Designing an antibody against a ribosomal subunit interface protein

The target is a ribosomal subunit interface protein from Bacteriovoracales, possibly one domain of it.

Target sequence: MKCTITFRNLDHTEALDNKIKTKSEKLTKFLGPEATIKWVCWVEKKKQYAEAIVAHKSNSFIAKAESEDLYKTMDIVLDKISGQIEHAR

Starting antibody Fv, numbered sequentially along each chain: VH: QVQLQETGGGLVQPGASMKLSCKASGFTFTDYGIYWVRQRPGQGLEWVAWISTYSGSTDYNDKVKGRATITRDTSSNTAYLQMSSLTSEDTAVYYCARRKSPLDYWGQGTTVTVSS VL: DIVLTQTPLTLPVSPGQRATISCRASQSDPKSFRFNVQWYQQKPGQPPKLLVYWANRLESGVPARFSGSGSGTDFTLTIHPVEPEDFATYFCQQDLEPPLTFGGGTKLEIK

The two are predicted to dock like this:
């Protein structure tokens, strides 16, 4: 699965990048390796935001969330996207 | 050409059962979820049931739980909605729709009239 | 369940004018940004037709005079300029929180 990550006002580290890529791979079991995911992550007023757009064939899915912890936020986004994929197949 | 064709509507008596069909063609059936959405006379749209054509997983509106069953047959590209214990509140046009990310294609509908 | 309240219920406009239709979600806690709102057009005797998805994305083949906007709990559909074929009923719909729900509809009428 191709994974791209944009940080707007967060430092980009290899450890953070690897963790995000690993979390994103859970979608491979639904969509296979040809799907793509694009993340945008940012911080605002002590909240950690994430948005993801997933593209697979001619279909796409989007979710956005916030929490006090970036990894928790990304899990919420991935859960929302997983639900959308399940209902769209 | 994408098509969804609902059949099985008509006049039914209160307390009876019905079984509606949604025949799909022109697309890969197991790539889309199937929804049943109804529209009562002079009213808006109400979700009834969903089925994953891929997995067979289902979900139902609380208003029809216990008396509705949605199924699919991947060999005939057809989804079915069966409902029992019909009342006048079930009188509606019943649409099937496929779910891409949004509900991007709807059939023409089949009308169910539950006479009192 | 998320209740979608559409206003107005009936919107009289003349061809060439701007029409603005509102959809408000009953969710009072905006902790997750909710923008999976769709708009549908329905003409008498026909099924609903998808116009806008994800609040502001036009479905393929939909004229550019249609536009959607909004986020959180407040969403709008704008038609400018209104054409004679646009007189119909319009529904908003959400699918972020089960169950999938629709607004009550707005009938766009010739003034």
């Amino acid at each position: 699965m191709k994974c791209t990550i944009t940080f707007r006002n967060l430092d980009h580290t290899e450890a953070l990048d690897n963790k995000i890529k690993t979390k994103s791979e859970k979608l491979t079991k639904f969509l296979g390796p040809e799907a793509t995911i694009k993340w945008v992550c940012w911080v605002e007023k002590k909240k950690q935001y994430a948005e993801a757009i997933v593209a697979h064939k001619s279909n796409s899915f989007i979710a956005k969330a916030e929490s006090e912890d970036l990894y928790k936020t990304m899990d919420i986004v991935l859960d929302k996207i997983s639900g959308q994929i399940e209902h769209a197949r | 050409q994408v098509q969804l064709q609902e059949t099985g509507g008509g006049l039914v008596q209160p307390g009876a059962s019905m079984k509606l069909s949604c025949k799909a063609s022109g697309f890969t059936f197991t790539d889309y979820g199937i929804y049943w959405v109804r529209q009562r006379p002079g009213q808006g749209l109400e979700w009834v049931a969903w089925i994953s054509t891929y997995s067979g997983s289902t979900d139902y509106n609380d208003k029809v739980k216990g008396r509705a069953t949605i199924t699919r047959d991947t060999s005939s590209n057809t989804a079915y909605l069966q409902m029992s214990s019909l009342t006048s509140e079930d009188t509606a046009v019943y649409y099937c729709a496929r779910r891409k990310s949004p509900l991007d294609y709807w059939g023409q509908g089949t009308t169910v009239t539950v006479s009192s | 369940d998320i209740v979608l309240t559409q206003t107005p219920l009936t919107l009289p406009v003349s061809p060439g004018q701007r029409a603005t239709i509102s959809c408000r979600a009953s969710q009072s806690d905006p902790k997750s940004f909710r923008f999976n709102v769709q708009w549908y057009q329905q003409k008498p005797g026909q099924p609903p037709k998808l116009l806008v998805y994800w609040a502001n994305r036009l479905e393929s083949g939909v004229p550019a005079r249609f536009s959607g906007s909004g986020s959180g709990t407040d969403f709008t559909l704008t038609i400018h300029p209104v054409e004679p074929e646009d007189f119909a009923t319009y529904f908003c719909q959400q699918d972020l929180e089960p169950p999938l729900t629709f607004g009550g509809g707005t009938k766009l009428e010739i003034k």

Every structure and outcome here reflects how a predictive model sees the interface, and none was measured in a laboratory.

1. Q: What happens with heavy Asp31Gly and light Phe33Leu? A: This candidate scores below the starting design. Heavy Asp31 originally grazes target Ala88 and Arg89, while light Phe33 rests against target Lys64. Glycine loosens the backbone and leucine gives up a flat ring, but the model cannot place the candidate reliably, so either could be responsible.

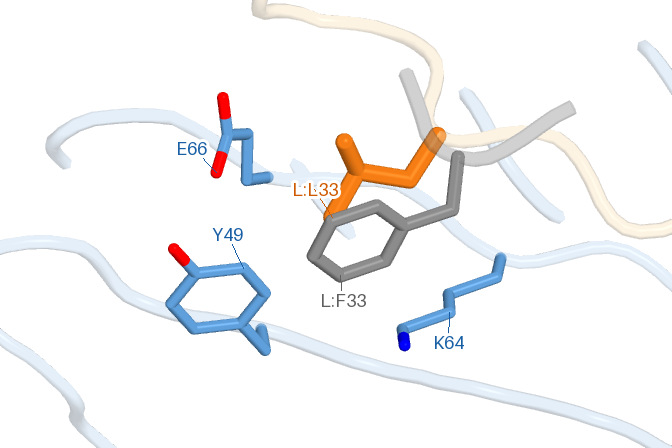
Light Phe33Leu, with the old side chain gray, the new one orange, and target Tyr49, Lys64 and Glu66 blue. The close-ups each come from a single predicted structure, whose polar contacts are dashed; the discussion ignores those that don't recur across predictions.

2. Q: How do heavy Tyr54Ala and light Phe33Asn fare? A: Predicted binding is far weaker than at the start. Two rings go at once, heavy Tyr54 from against target Arg89 and light Phe33 from against target Lys64. No dependable structure emerges to show which change matters.

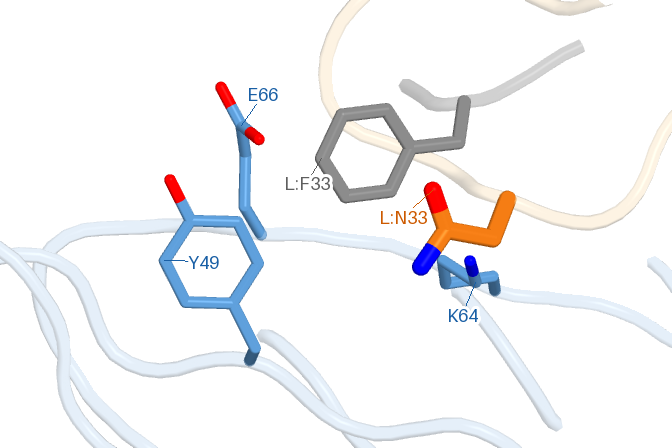
Light Phe33Asn, overlaid on the earlier pose, with target Tyr49, Lys64 and Glu66.

3. Q: What about heavy Ser57Asp with light Glu97Asp? A: The predicted effect is strongly negative, so the starting design remains the current lead. Heavy Ser57 brushes target Glu86, and light Glu97 brushes target Lys80. A shorter acid might reach that lysine less easily, though the candidate's placement is too uncertain to tell.

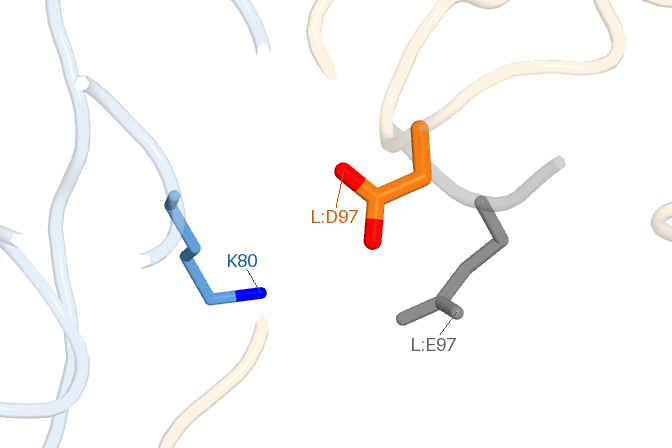
Light Glu97Asp, overlaid on the earlier pose, with target Lys80.

4. Q: What do light Phe33Tyr and light Trp54His do? A: They are predicted to stabilize the complex, and both carry forward into the current lead. Light Trp54 lies across target Ser60, Phe61 and Ile62; the smaller histidine stays against Ile62 and hydrogen bonds to Ser60's backbone and side chain. Light Tyr33 only skims target Lys64, where phenylalanine packed. The new bonds plausibly suit this target strand, although neither change is tested alone.

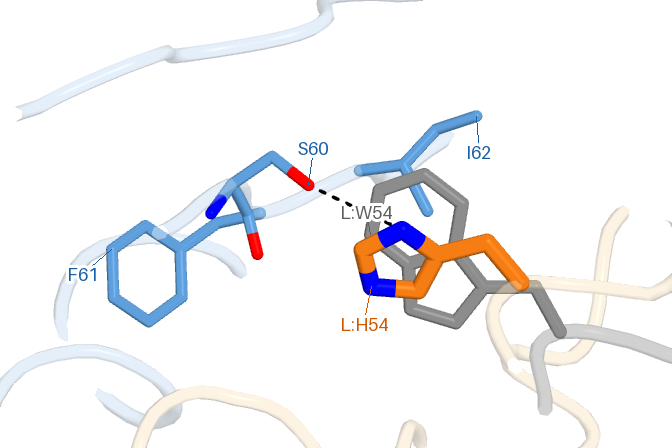
Light Trp54His with target Ser60, Phe61 and Ile62.

5. Q: Where do heavy Gly33Ser and light Tyr33Lys leave us? A: The candidate scores far below the current lead. Heavy Gly33 lightly touches target His87, Ala88 and Arg89, where a side chain might crowd. Lysine at light 33 could repel the nearby target Lys64. Without a trustworthy structure, both ideas remain guesses.

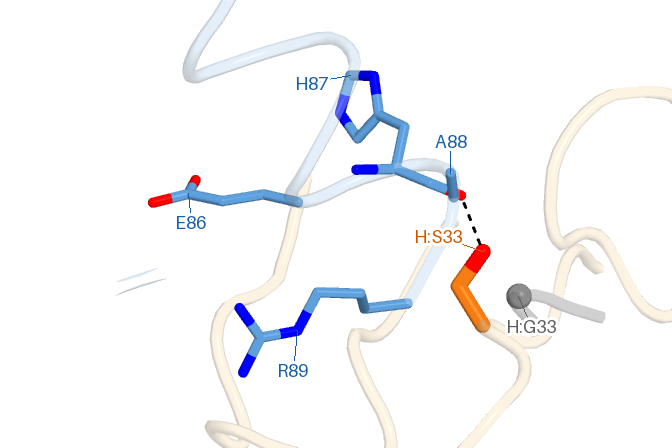
Heavy Gly33Ser with target Glu86, His87, Ala88 and Arg89.

6. Q: What follows from heavy Asp31Tyr and heavy Tyr54Lys? A: Predicted binding is weaker than the current lead's. Heavy 31 keeps its faint contacts with target Lys57, Ala88 and Arg89. Heavy 54 still lies against target Arg89, but now brings a positive charge close to it. That repulsion may outweigh a hydrogen bond gained between heavy Lys100 and the backbone of target Ser58.

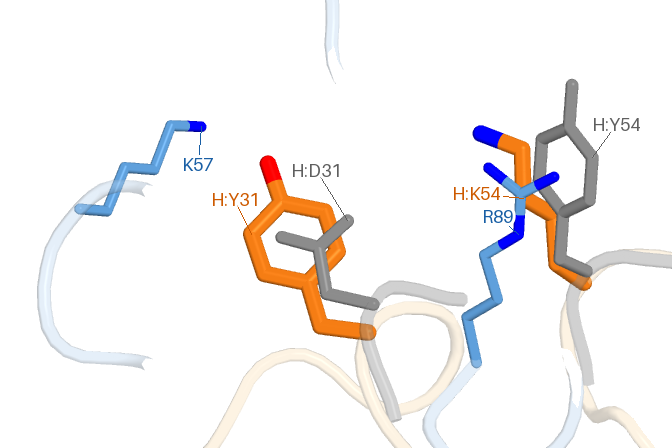
Heavy Asp31Tyr and Tyr54Lys with target Lys57 and Arg89.

7. Q: And heavy Tyr32His together with heavy Ser52Tyr? A: By the model, this candidate is far less likely to bind. In the current lead, heavy Ser52 hydrogen bonds to the backbone of target Arg89, and heavy Tyr32 grazes target Ala88 and Arg89. A bulky tyrosine probably cannot reproduce serine's short-range bond, but no reliable arrangement confirms this.

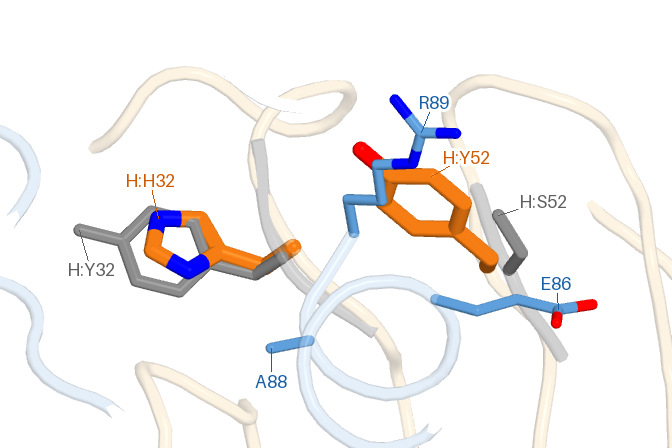
Heavy Ser52Tyr and Tyr32His, overlaid on the earlier pose, with target Glu86, Ala88 and Arg89.

8. Q: How does the model judge heavy Tyr54Ala with light Tyr33Ala? A: It scores about level with the current lead, which stays. Alanine at heavy 54 still sits against target Arg89, and alanine at light 33 keeps a faint touch on target Lys64 while adding Ala65. Neither ring seems essential here, so losing heavy Tyr54 is unlikely by itself to explain candidate 2.

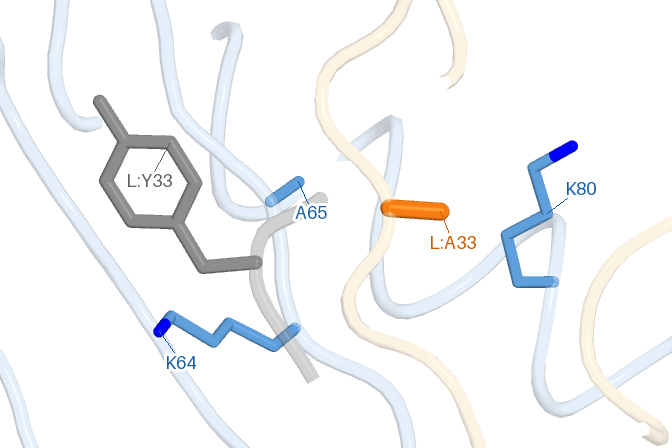
Light Tyr33Ala, the old binder overlaid on the new pose, with target Lys64, Ala65 and Lys80.

9. Q: What comes of heavy Lys100Gly and light Arg34Glu? A: The pair is predicted to destabilize the complex greatly. Light 34 goes from packing against target Lys64 to forming a salt bridge with it, and its backbone bonds to target Lys80. Heavy Asp31 gains a salt bridge to target Lys57, and heavy Tyr32 a hydrogen bond to target Ser58. Heavy 100, however, loses its packing against target Asn59, leaving only glancing contacts. That loss and a floppier loop may outweigh all these gains.

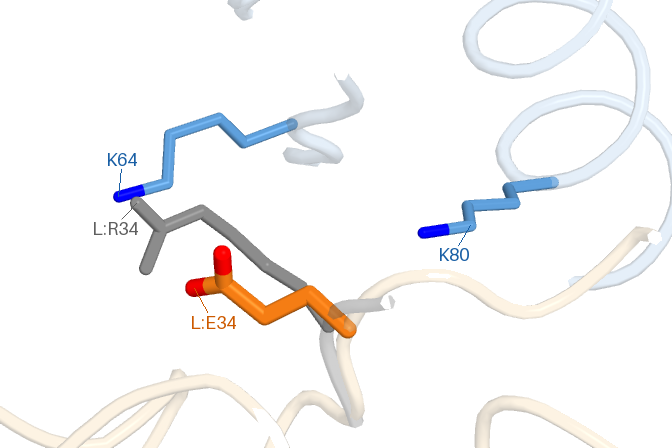
Light Arg34Glu, the old binder overlaid on the new pose, with target Lys64 and Lys80.

10. Q: What would you expect from heavy Arg99Tyr and light Asp95Leu? A: Predicted binding is much weaker. Heavy Arg99 lies along target His87 and Ala88, a fit that a rigid ring may not match. Light Asp95 has no consistent target contact but could support the antibody's loops. The model settles on no convincing complex.

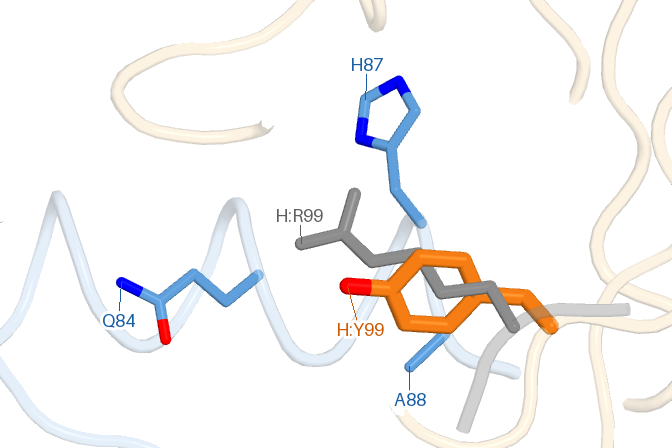
Heavy Arg99Tyr with target Gln84, His87 and Ala88.

11. Q: How about heavy Tyr35Leu and light Tyr33Gly? A: This pairing scores far below the current lead. Heavy Tyr35 only brushes target His87, as light Tyr33 does target Lys64. Such slight contacts do not explain the drop, and the candidate cannot be positioned with confidence.

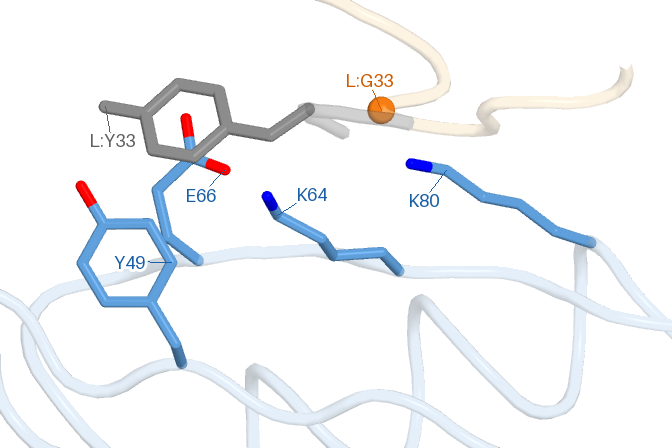
Light Tyr33Gly with target Tyr49, Lys64, Glu66 and Lys80.

12. Q: At the same positions, what do heavy Tyr35Phe and light Tyr33Phe do? A: The predicted effect is negative. Each ring loses a hydroxyl. Heavy 35 now presses against target His87, and light Asn36 gains a hydrogen bond to the backbone of target Ile62, but light 33 loses its touch on target Lys64. One or both hydroxyls may be useful, though these contacts do not show why.

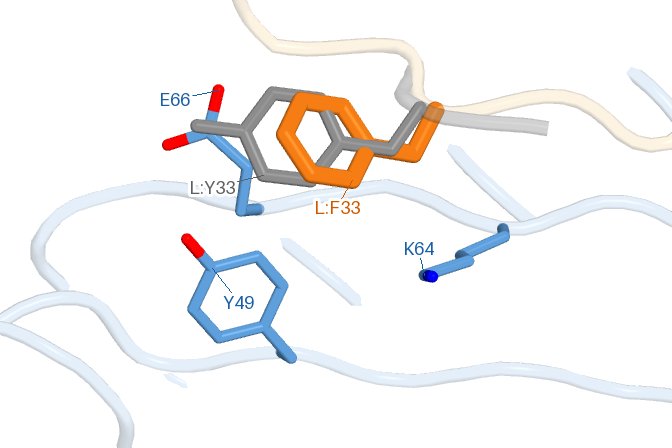
Light Tyr33Phe with target Tyr49, Lys64 and Glu66.

13. Q: What is the effect of light Asp29Glu with light Asn36His? A: Binding becomes far less likely, by the model. Light Asp29 forms a salt bridge with target Lys80, and light Asn36 skims target Ile62 and Gln84. Both replacements are larger and may upset the spacing, but their contacts cannot be established.

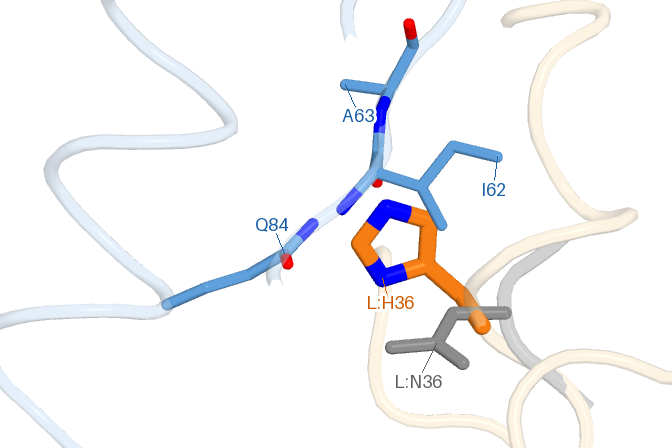
Light Asn36His, overlaid on the earlier pose, with target Ile62, Ala63 and Gln84.

14. Q: How do heavy Thr30Asp and heavy Trp50Phe compare with the current lead? A: They score far below it. Heavy Thr30 hardly meets target Arg89, whereas heavy Trp50 covers target Glu86 and His87 and hydrogen bonds to the latter's backbone. Phenylalanine lacks the ring NH for that bond, a plausible cause, though the new complex is too uncertain to inspect.

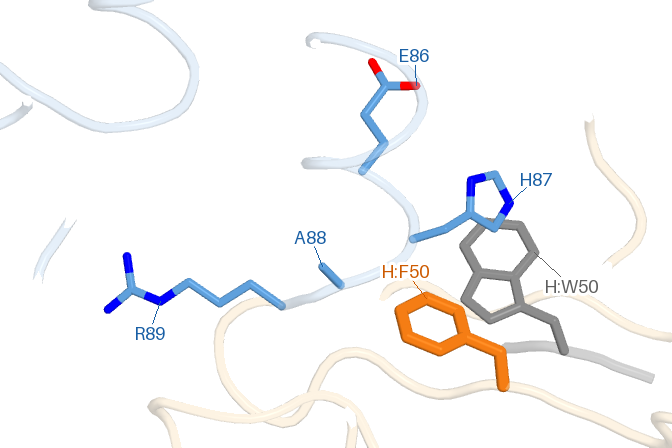
Heavy Trp50Phe with target Glu86, His87, Ala88 and Arg89.

15. Q: What happens when heavy Ser57Asp accompanies light Arg34Phe? A: Predicted binding is far stronger, and both changes join the current lead. Light Arg34 packed only against target Lys64, a like charge. Phenylalanine spreads over target Tyr49, Lys64, Ala65 and Glu66, and its backbone hydrogen bonds to that of Lys64. Heavy 57 makes no lasting contact before or after, so the nonpolar ring's fit is the likelier explanation, though it is not isolated.

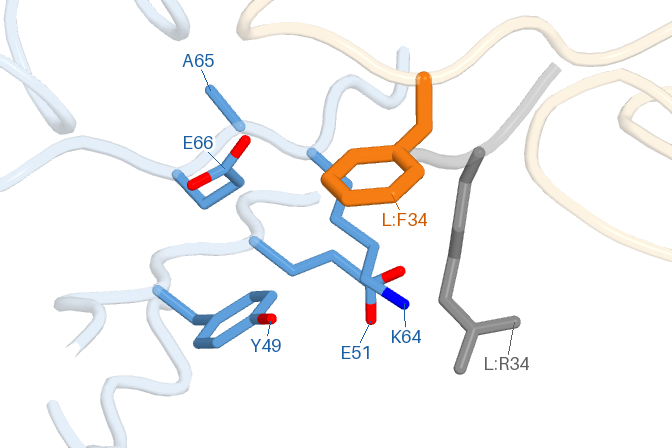
Light Arg34Phe with target Tyr49, Glu51, Lys64, Ala65 and Glu66.

16. Q: What do heavy Thr53Tyr and light Phe34Tyr bring? A: They are predicted to destabilize the complex severely, and the current lead stands. Heavy 53, previously just grazing target Arg89, now packs against target His56, Lys57, Asn59 and Arg89, with hydrogen bonds to His56 and Arg89. But the antibody shifts, and light 34 keeps only its packing against target Lys64. Heavy Trp50 loses its bond to target His87, while heavy Arg99 and Lys100 lose their packing against target His87 and Asn59, respectively. Either the added bulk or the added hydroxyl could drive the shift.

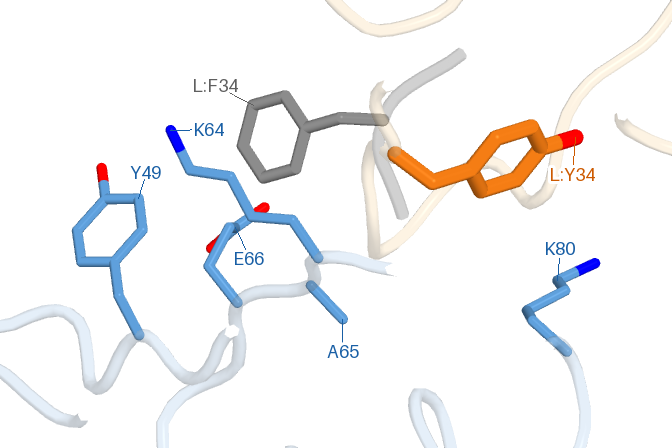
Light Phe34Tyr with target Tyr49, Lys64, Ala65, Glu66 and Lys80.

The best design overall is candidate 15, carrying heavy Ser57Asp and light Phe33Tyr, Arg34Phe and Trp54His. It scores far above the start, and the model is confident of its interface.

Final sequence: VH: QVQLQETGGGLVQPGASMKLSCKASGFTFTDYGIYWVRQRPGQGLEWVAWISTYSGDTDYNDKVKGRATITRDTSSNTAYLQMSSLTSEDTAVYYCARRKSPLDYWGQGTTVTVSS VL: DIVLTQTPLTLPVSPGQRATISCRASQSDPKSYFFNVQWYQQKPGQPPKLLVYHANRLESGVPARFSGSGSGTDFTLTIHPVEPEDFATYFCQQDLEPPLTFGGGTKLEIK

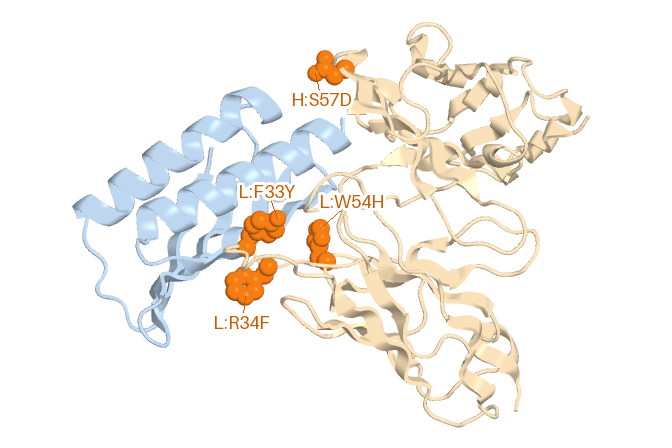
The whole final complex, with the target pale blue, the binder pale orange, and side chains that differ from the start as orange spheres.

So what does this target want? Along its strands, the predictions favor packing combined with backbone hydrogen bonds: a nonpolar ring at light 34 against target Tyr49 and Lys64 through Glu66, and a compact polar ring at light 54 beside target Ser60 and Ile62. Light Ser32 pairs with the backbone of target Glu66, while heavy Lys100 and Ser101 hold target Asn59 through Phe61.

At target His87 through Arg89, they favor keeping the hydrogen-bonding ring of heavy Trp50, the small hydroxyl of heavy Ser52 and the long side chain of heavy Arg99. Target Lys80 takes packing from light Tyr33 and Leu96 and a salt bridge from light Glu97. Heavy 54 and light 33 tolerate alanine together, at least before light Phe34 arrives.

Because changes come in pairs, the warnings are inferences: the predictions disfavor lysine beside target Arg89 or Lys64, bulk at heavy 52 or 53, glycine at heavy 100, and new contacts bought at the expense of those with target Asn59 and His87.